Designing a nanobody against a PqqD family protein

The target is an HPr-rel-A system PqqD family protein from Gammaproteobacteria.

Target sequence: MDDSERLPRRAVLARLAISESGFVFDPTTGHSFIVNETGLVVLRRLQAGSPMRDLIVTLQDDYDAAPAELERDVLEFVGSLRKLVDAQ

Starting nanobody, numbered sequentially like the target: QVKLEESGGGLVQAGGSLRLSCAASGSTFSTYTMGWFRQAPGKEREFVADIDPSGDGTYYADSVKGRFTIYRDNYKNTVYLQMNSLKPEDTAVYYCNANDEPDWDEYWGQGTQVTVSS

The two are predicted to dock like this:
């Protein structure tokens, strides 16, 4: 399986400090970044251990997009997140 | 498909200890990252600890480091969580989790209640 499709280990997700404003700090790498309101929802659900299907259902409540489009957007977000948490 | 069954929960006074067990059946246990999550009333489920397939890589939430120990027995298809120096804040339903690292779908147990009285 392609590394860009892999979810970061749950322990890595759990270490992130997330503010209500979308500010995210990774104390291991020292990196910080900003996520929008959608990214905040996604990140918190992933921290709670939500599988992709449950996450897509949650996003469909708020967005008028096909499930396949939402899945691609989530995978792209996860790929970006993985680069940030793996960057040293 | 993996089926997970937790046990070992209960009522304990602060400062006490409990050991949770999670027995797995169905699929090859030895290929999964095994872990524990917990959910307190009115809160979202949170990560507690996990252990890689070899048993060598362990990770802990900061709130439990030094107090909780995760370990696994691949011959018994069982993962354990030793919980020492328990605090009222540890009160939650504890869920066992199995994750095949490249797989987004995860397997979860039904949960076991841990209640820590002050």
């Amino acid at each position: 399986m392609d590394d860009s499709e892999r979810l970061p280990r749950r322990a890595v997700l759990a270490r992130l400090a997330i503010s209500e404003s979308g500010f995210v700090f990774d104390p291991t790498t020292g990196h910080s970044f900003i996520v929008n309101e959608t990214g905040l929802v996604v990140l918190r659900r992933l921290q709670a251990g939500s599988p992709m299907r449950d996450l897509i259902v949650t996003l469909q409540d708020d967005y008028d997009a096909a499930p396949a489009e939402l899945e691609r957007d989530v995978l792209e977000f996860v790929g970006s997140l993985r680069k940030l948490v793996d960057a040293q | 498909q993996v089926k997970l069954e937790e046990s070992g929960g209960g009522l304990v006074q602060a400062g006490g200890s409990l050991r949770l067990s999670c027995a797995a059946s169905g699929s090859t246990f030895s290929t999964y990252t095994m872990g524990w999550f917990r959910q307190a009333p009115g809160k979202e489920r949170e990560f507690v600890a996990d252990i890689d397939p070899s048993g060598d890589g362990t990770y802990y939430a900061d709130s439990v480091k030094g107090r909780f120990t995760i370990y696994r027995d691949n011959y018994k298809n069982t993962v354990y969580l030793q919980m020492n120096s328990l605090k009222p804040e540890d009160t939650a339903v504890y869920y066992c989790n199995a994750n095949d690292e490249p797989d987004w779908d995860e397997y979860w147990g039904q949960g076991t209640q841990v209640t820590v009285s002050s």

All structures here are computed, and each change in binding reflects a prediction of the variant's interface, not a measurement.

We begin with Ile51Gln, Glu101Trp, Pro102Val and Glu106Lys in the binder. Ile51 grazes target Arg9, Pro102 rests on target Met1, and Glu101 and Glu106 form salt bridges with target Arg6 and Arg10. The predicted effect on binding is negative, and the parent sequence stays. No reliable complex emerges, perhaps because two acids facing arginines are gone.

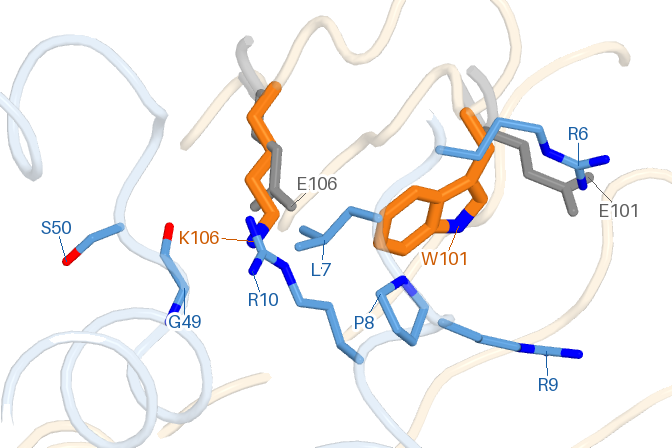
Glu101Trp and Glu106Lys overlaid on the parent pose near target Arg6 and Arg10, with old side chains gray, new ones orange and target residues blue. Only one of the repeated predictions is pictured each time, with dashes for its possible hydrogen bonds; the text follows the consensus of the predictions, so the two can differ.

Next come Thr33Val, Asp50Ser and Pro102Ser. Thr33 brushes target Arg9, Asp50 forms a salt bridge with it, and Pro102 touches target Met1. Of the two, parent and variant, the better predicted binder is the parent. The variant has no dependable placement, and losing the charge at 50 is one plausible cause.

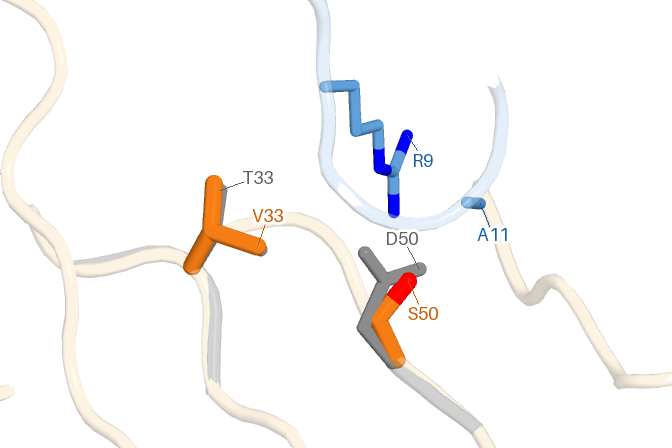
Asp50Ser and Thr33Val overlaid on the parent pose near target Arg9 and Ala11.

Glu106Ala, in CDR3, removes a salt bridge with target Arg10. Introducing it is predicted to raise binding, so this becomes the parent sequence. Ala106 packs against target Pro51, while binder Asp52 gains a salt bridge with target Arg9 and binder Gly57 loses its hydrogen bond there. A small nonpolar group seems to suit the proline's neighborhood.

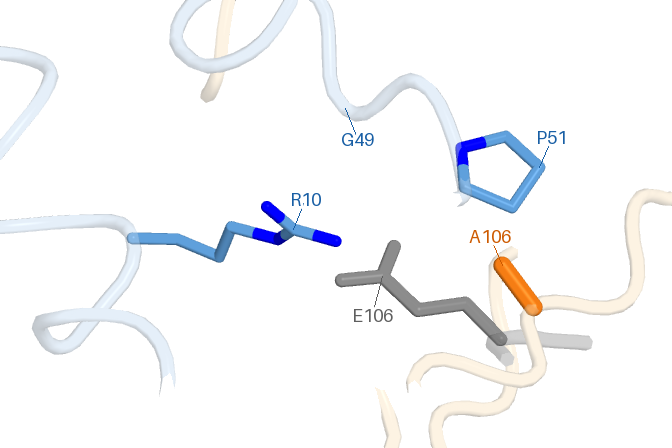
Glu106Ala with target Arg10, Gly49 and Pro51.

Now the binder is changed by Asn97Gln and Glu101Asp. Asn97 has no stable contact, and Glu101 currently lies against target Leu7. What follows is a large predicted enhancement, and we keep both. Gln97 hydrogen-bonds to the backbone of target Gly49, while Asp101 only skims target Arg6. Binder Trp104 leaves target Glu5 and Leu7, and binder residues 103 and 104 pair backbone to backbone with target Met52 and Arg53. This reseating of CDR3 may explain the gain.

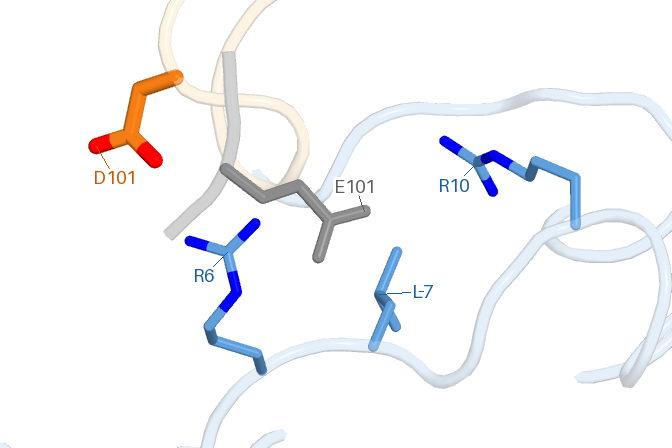
Glu101Asp with target Arg6, Leu7 and Arg10.

Consider Gly57Asn, Pro102Asp, Asp103Gly and Asp105Ser. Gly57 makes no lasting contact and Pro102 grazes target Arg6. Asp103 contacts target Arg6, Leu7 and Met52, and Asp105 forms a salt bridge with target Arg53. Compared with the parent, this variant shows a predicted gain in affinity, and all four carry forward. Asn57 hydrogen-bonds through its backbone to target Arg9, Gly103 keeps the Met52 bond, and Ser105 touches the target only lightly. Asp102 packs on target Met1 and pairs with the Leu7 backbone. Backbone bonding may outweigh the two surrendered salt bridges.

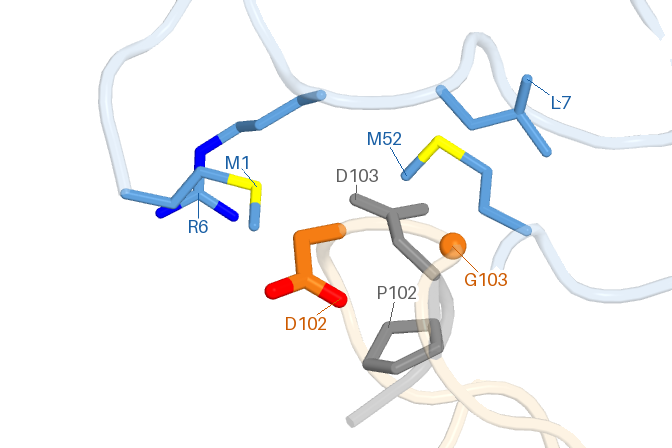
Asp103Gly and Pro102Asp with target Met1, Arg6, Leu7 and Met52.

Take Asp50Tyr, Asn99Thr, Asp102Lys and Trp104Tyr. Asp50 holds target Arg9, Asn99 hydrogen-bonds to target Arg10, and Asp102 meets target Met1 and Leu7. Trp104 lies against target Met52, Arg53, Ile56 and Glu71. Predicted affinity turns out far lower, so the parent stands. No credible complex forms, and with several anchors altered we cannot single one out.

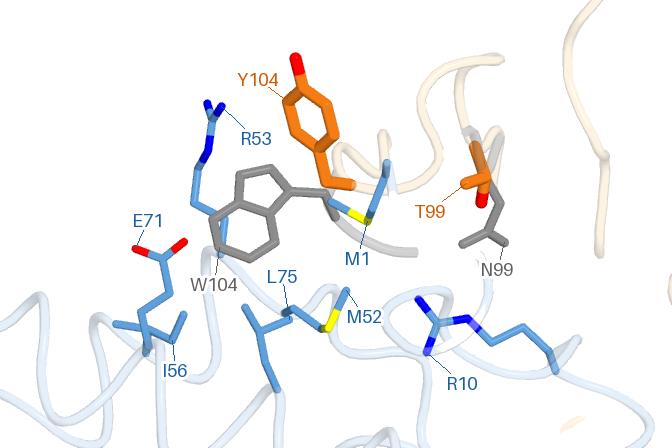
Trp104Tyr and Asn99Thr overlaid on the parent pose near target Arg10, Met52, Arg53 and Ile56.

Ile51Asn and Asp52Phe replace two CDR2 residues that just reach target Arg9. The modelled effect on binding is negative, and neither is kept. Asn51 has no stable contact. Phe52 packs on Arg9, but binder Asp50 and Asn57 lose their bonds to it, suggesting that the ring is a poor trade for those polar contacts.

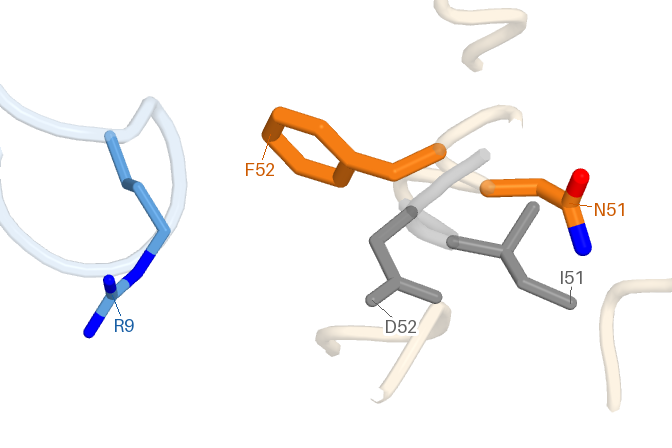
Asp52Phe and Ile51Asn with target Arg9.

Gln97Ile replaces the amide that bonds to the backbone of target Gly49. Between parent and variant, the parent is predicted to bind far better. The variant cannot be placed reliably. Isoleucine's side chain cannot hydrogen-bond, so this lone substitution suggests that the glutamine's bond matters.

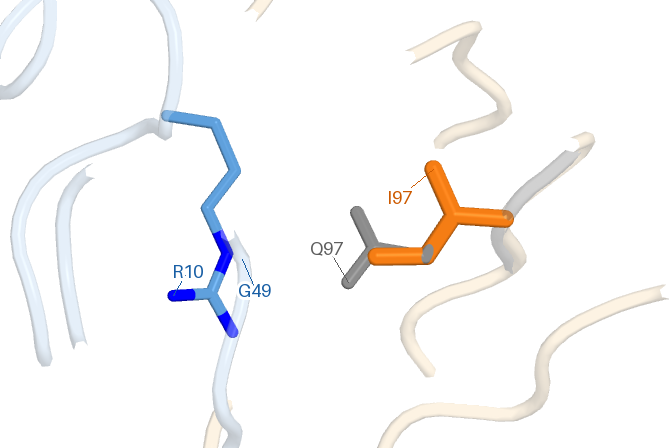
Gln97Ile overlaid on the parent pose near target Arg10 and Gly49.

We turn to Asp50Asn, Asp52Glu, Thr58Val and Tyr59Phe. All four original residues touch target Arg9, Asp50 through a salt bridge, and Tyr59 also covers target Ala11. Introducing them is expected to lower binding sharply, and we discard them. No convincing complex remains, with the neutralized Asp50 a possible contributor.

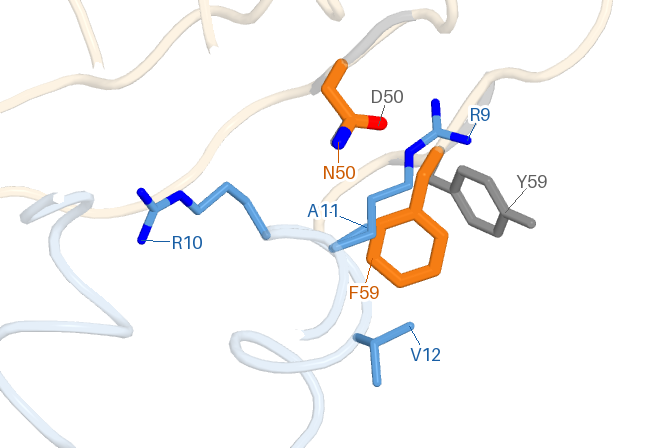
Tyr59Phe and Asp50Asn overlaid on the parent pose near target Arg9, Arg10 and Ala11.

The binder is next changed by Gln97Asn, Asp102Pro, Gly103Asp and Ser105Asp. Gln97, Asp102 and Gly103 bond to the backbone of target Gly49, Leu7 and Met52, respectively, while Ser105 brushes target Pro51 and Arg53. What follows is severe predicted impairment, so the parent remains. These reversions lose all three bonds, and binder Trp104 returns to target Glu5 and Leu7. Asparagine is probably too short, and proline lacks a backbone NH to donate.

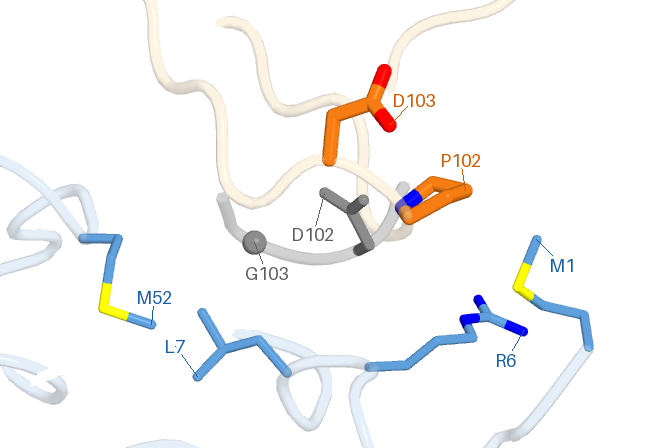
Asp102Pro and Gly103Asp with target Met1, Arg6, Leu7 and Met52.

Another set is Gln97Asn, Asn99Leu, Asp102Glu and Ala106Gln, at positions contacting target Gly49, Arg10, Met1 and Leu7, and Pro51. Relative to the parent, the variant shows a large predicted loss of affinity and is dropped. Its placement is uncertain. Shortening residue 97 could be responsible, as could enlarging residue 106.

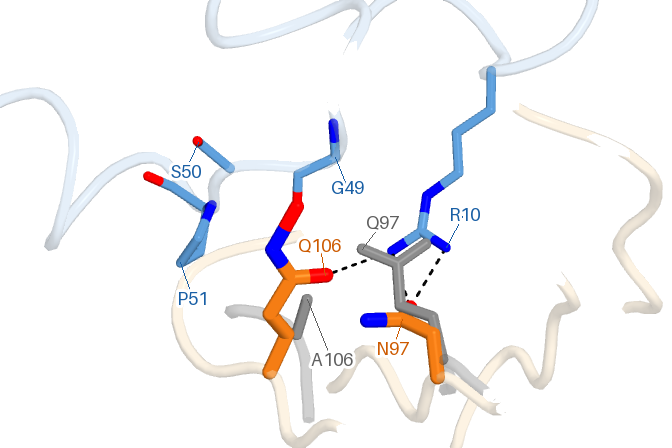
Ala106Gln and Gln97Asn with target Arg10, Gly49 and Pro51.

Now try Thr33Ser, Tyr59Ala and Asn99Ala. Thr33 grazes target Arg9, Tyr59 packs on target Arg9 and Ala11, and Asn99 hydrogen-bonds to target Arg10. Computed affinity turns out higher, giving us a new parent sequence. The alanines make only slight contact, but Arg10 now receives hydrogen bonds from binder Ser33 and Gln97 and a salt bridge from binder Asp50. Smaller side chains may let this arginine settle among polar partners.

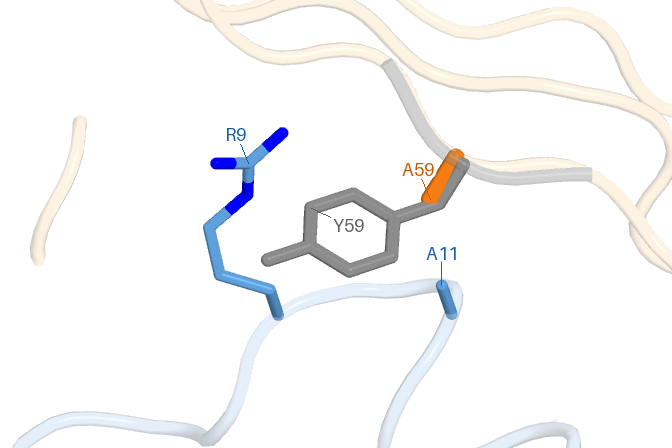
Tyr59Ala with target Arg9 and Ala11.

Gly35Glu and Ala98Ser alter two residues at the edge of target Arg10. The predicted effect on binding is negative, and the parent is retained. Ser98 makes no stable contact. Glu35 forms a salt bridge with Arg10, but binder Ser33 loses its bonds there and binder Asp50 its packing. The new acid appears to displace existing partners.

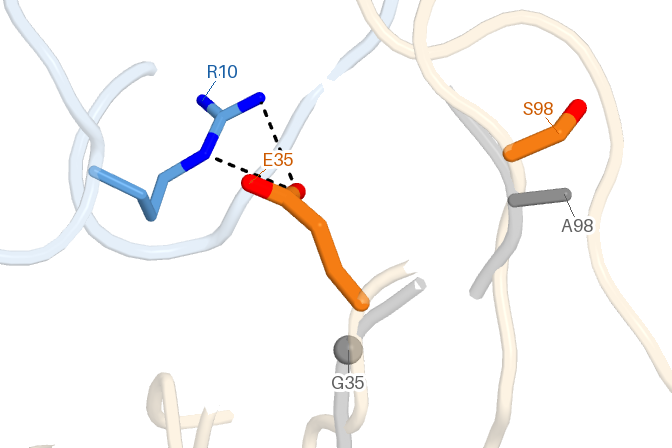
Gly35Glu and Ala98Ser with target Arg10.

Next are Ser33Asn and Asp50Asn. Ser33 hydrogen-bonds to target Arg10, and Asp50 bridges target Arg9 and Arg10. Of the two sequences, the better modelled binder is the parent. Neither asparagine holds a contact, and binder Gln97 also releases Arg10. Neutral amides apparently cannot sustain this network.

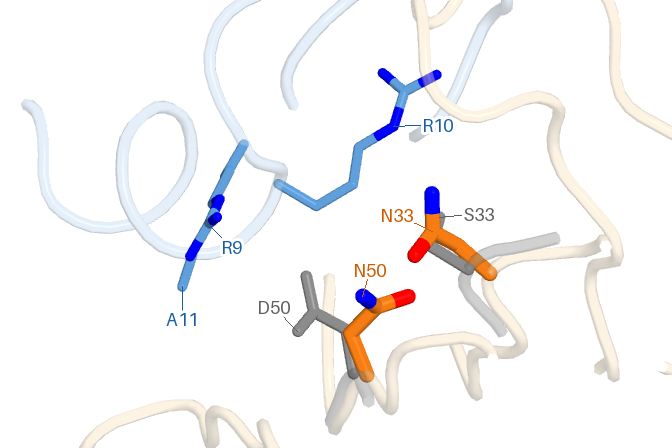
Asp50Asn and Ser33Asn with target Arg9, Arg10 and Ala11.

Consider Ser33Glu, Gln97Trp, Gly103Phe and Ser105Glu. Ser33 and Gln97 bond to target Arg10, Gln97 also to target Gly49, Gly103 to target Met52, and Ser105 to target Arg53. Introducing these is predicted to lower binding greatly, so none is adopted. No trustworthy complex appears. Every replacement is larger, making crowding a reasonable guess.

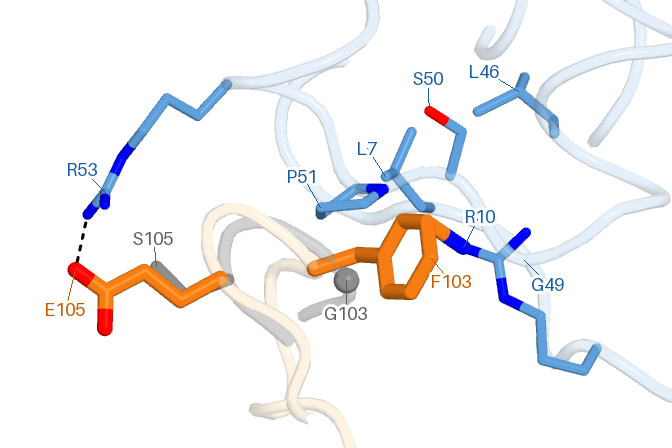
Gly103Phe and Ser105Glu with target Leu7, Pro51 and Arg53.

The binder is changed by Asp50Ile and Ser105Arg, where Asp50 pairs with target Arg9 and Arg10 and Ser105 bonds to target Arg53. What follows is a large predicted impairment, and we keep the parent. The variant finds no reliable position, plausibly because it removes an acid from two arginines and sets a positive charge beside another.

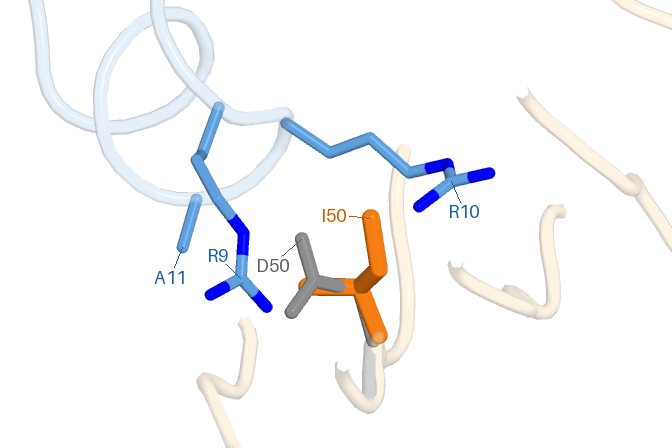
Asp50Ile overlaid on the parent pose near target Arg9, Arg10 and Ala11.

Ala106Ile enlarges the side chain resting on target Pro51. Compared with the parent, the variant shows a steep predicted loss of affinity and is set aside. Ile106 still packs on Pro51, but binder Trp104 loses its backbone bond with target Arg53. The extra bulk probably shifts the loop.

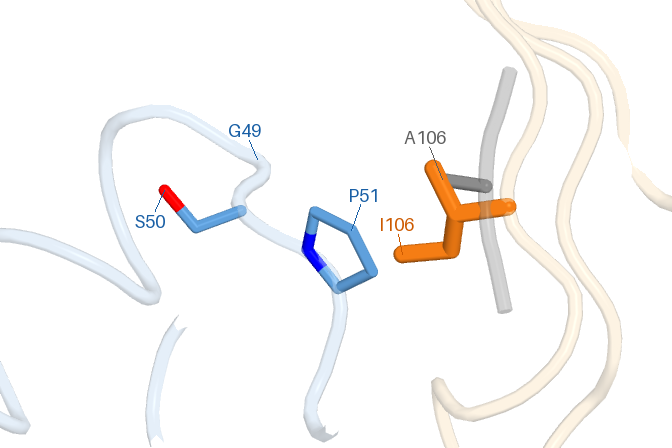
Ala106Ile with target Gly49, Ser50 and Pro51.

Gly103Val adds a side chain where the binder pairs with the backbone of target Met52. Predicted affinity turns out much lower, so glycine stays. Val103 keeps that bond and packs on target Leu7, but binder Asp102 loses its backbone bond to Leu7 and binder Asp101 its salt bridge with target Arg6. A side chain here seems to disturb its neighbors.

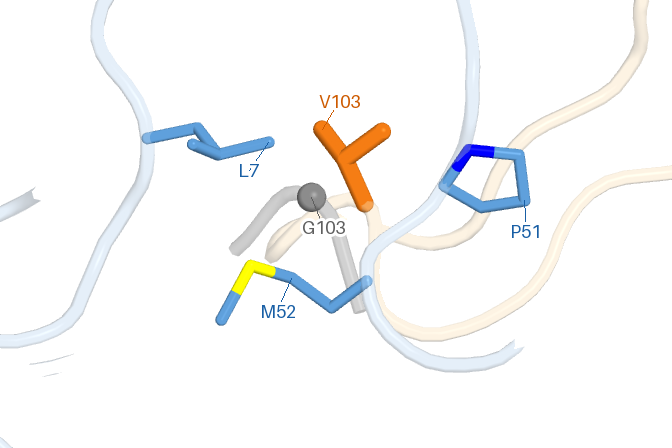
Gly103Val with target Leu7, Pro51 and Met52.

Now take Ser33Thr, Asp50Glu, Asp101Gly and Gly103Ala. Ser33 and Asp50 hold target Arg10, Asp50 also target Arg9, Asp101 target Arg6, and Gly103 target Met52. The computed effect on binding is strongly negative, and the parent stands. Thr33 and Gly101 lose contact, and Glu50 bridges only Arg9. Ala103, like valine, touches target Leu7 while binder Asp102 loses its bond there. Even conservative changes may upset this geometry.

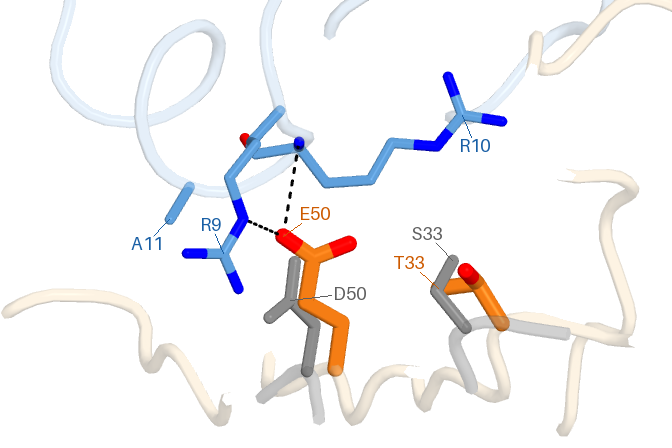
Asp50Glu and Ser33Thr with target Arg9, Arg10 and Ala11.

The best design is therefore the parent established by Thr33Ser, Tyr59Ala and Asn99Ala. It has a confidently modelled interface and is predicted to bind far better than the starting nanobody.

Its sequence is: QVKLEESGGGLVQAGGSLRLSCAASGSTFSTYSMGWFRQAPGKEREFVADIDPSGDNTAYADSVKGRFTIYRDNYKNTVYLQMNSLKPEDTAVYYCQAADDDGWSAYWGQGTQVTVSS

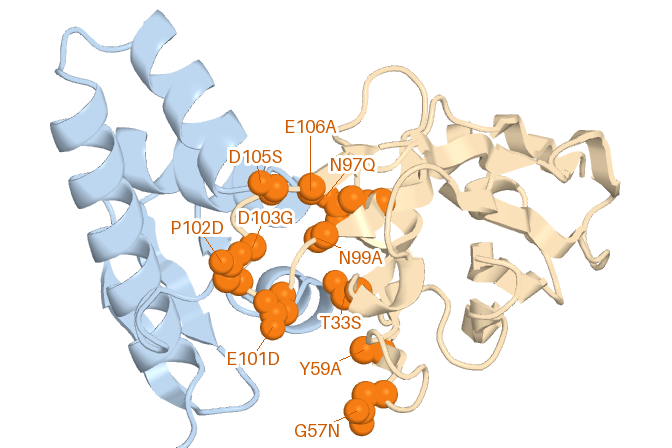
The whole final complex, with the target pale blue, the binder pale orange and side chains that differ from the start as orange spheres.

So what does this target want? The predictions favor precisely sized polar partners for its arginines: binder Asp50 for Arg9 and Arg10, Ser33 and Gln97 for Arg10, Asp101 for Arg6, and Ser105 for Arg53. Binder Gln97 also needs the reach to bond with target Gly49.

They favor a CDR3 whose residues 102 to 104 pair with the target backbone at Leu7, Met52 and Arg53, with glycine at 103, Trp104 against target Met52 and Ile56, and a small alanine at 106 against target Pro51. The binder's framework residues Phe37, Phe47 and Trp108 supply aromatic packing and Arg45 bonds to target Ala48, though none of these was varied.

The predictions argue against bulk at 103 or 106, a nonpolar or shorter residue at 97, and replacing Asp50, although that substitution always came with others. They also caution against adding a salt bridge or hydrophobic contact at the expense of the surrounding hydrogen bonds.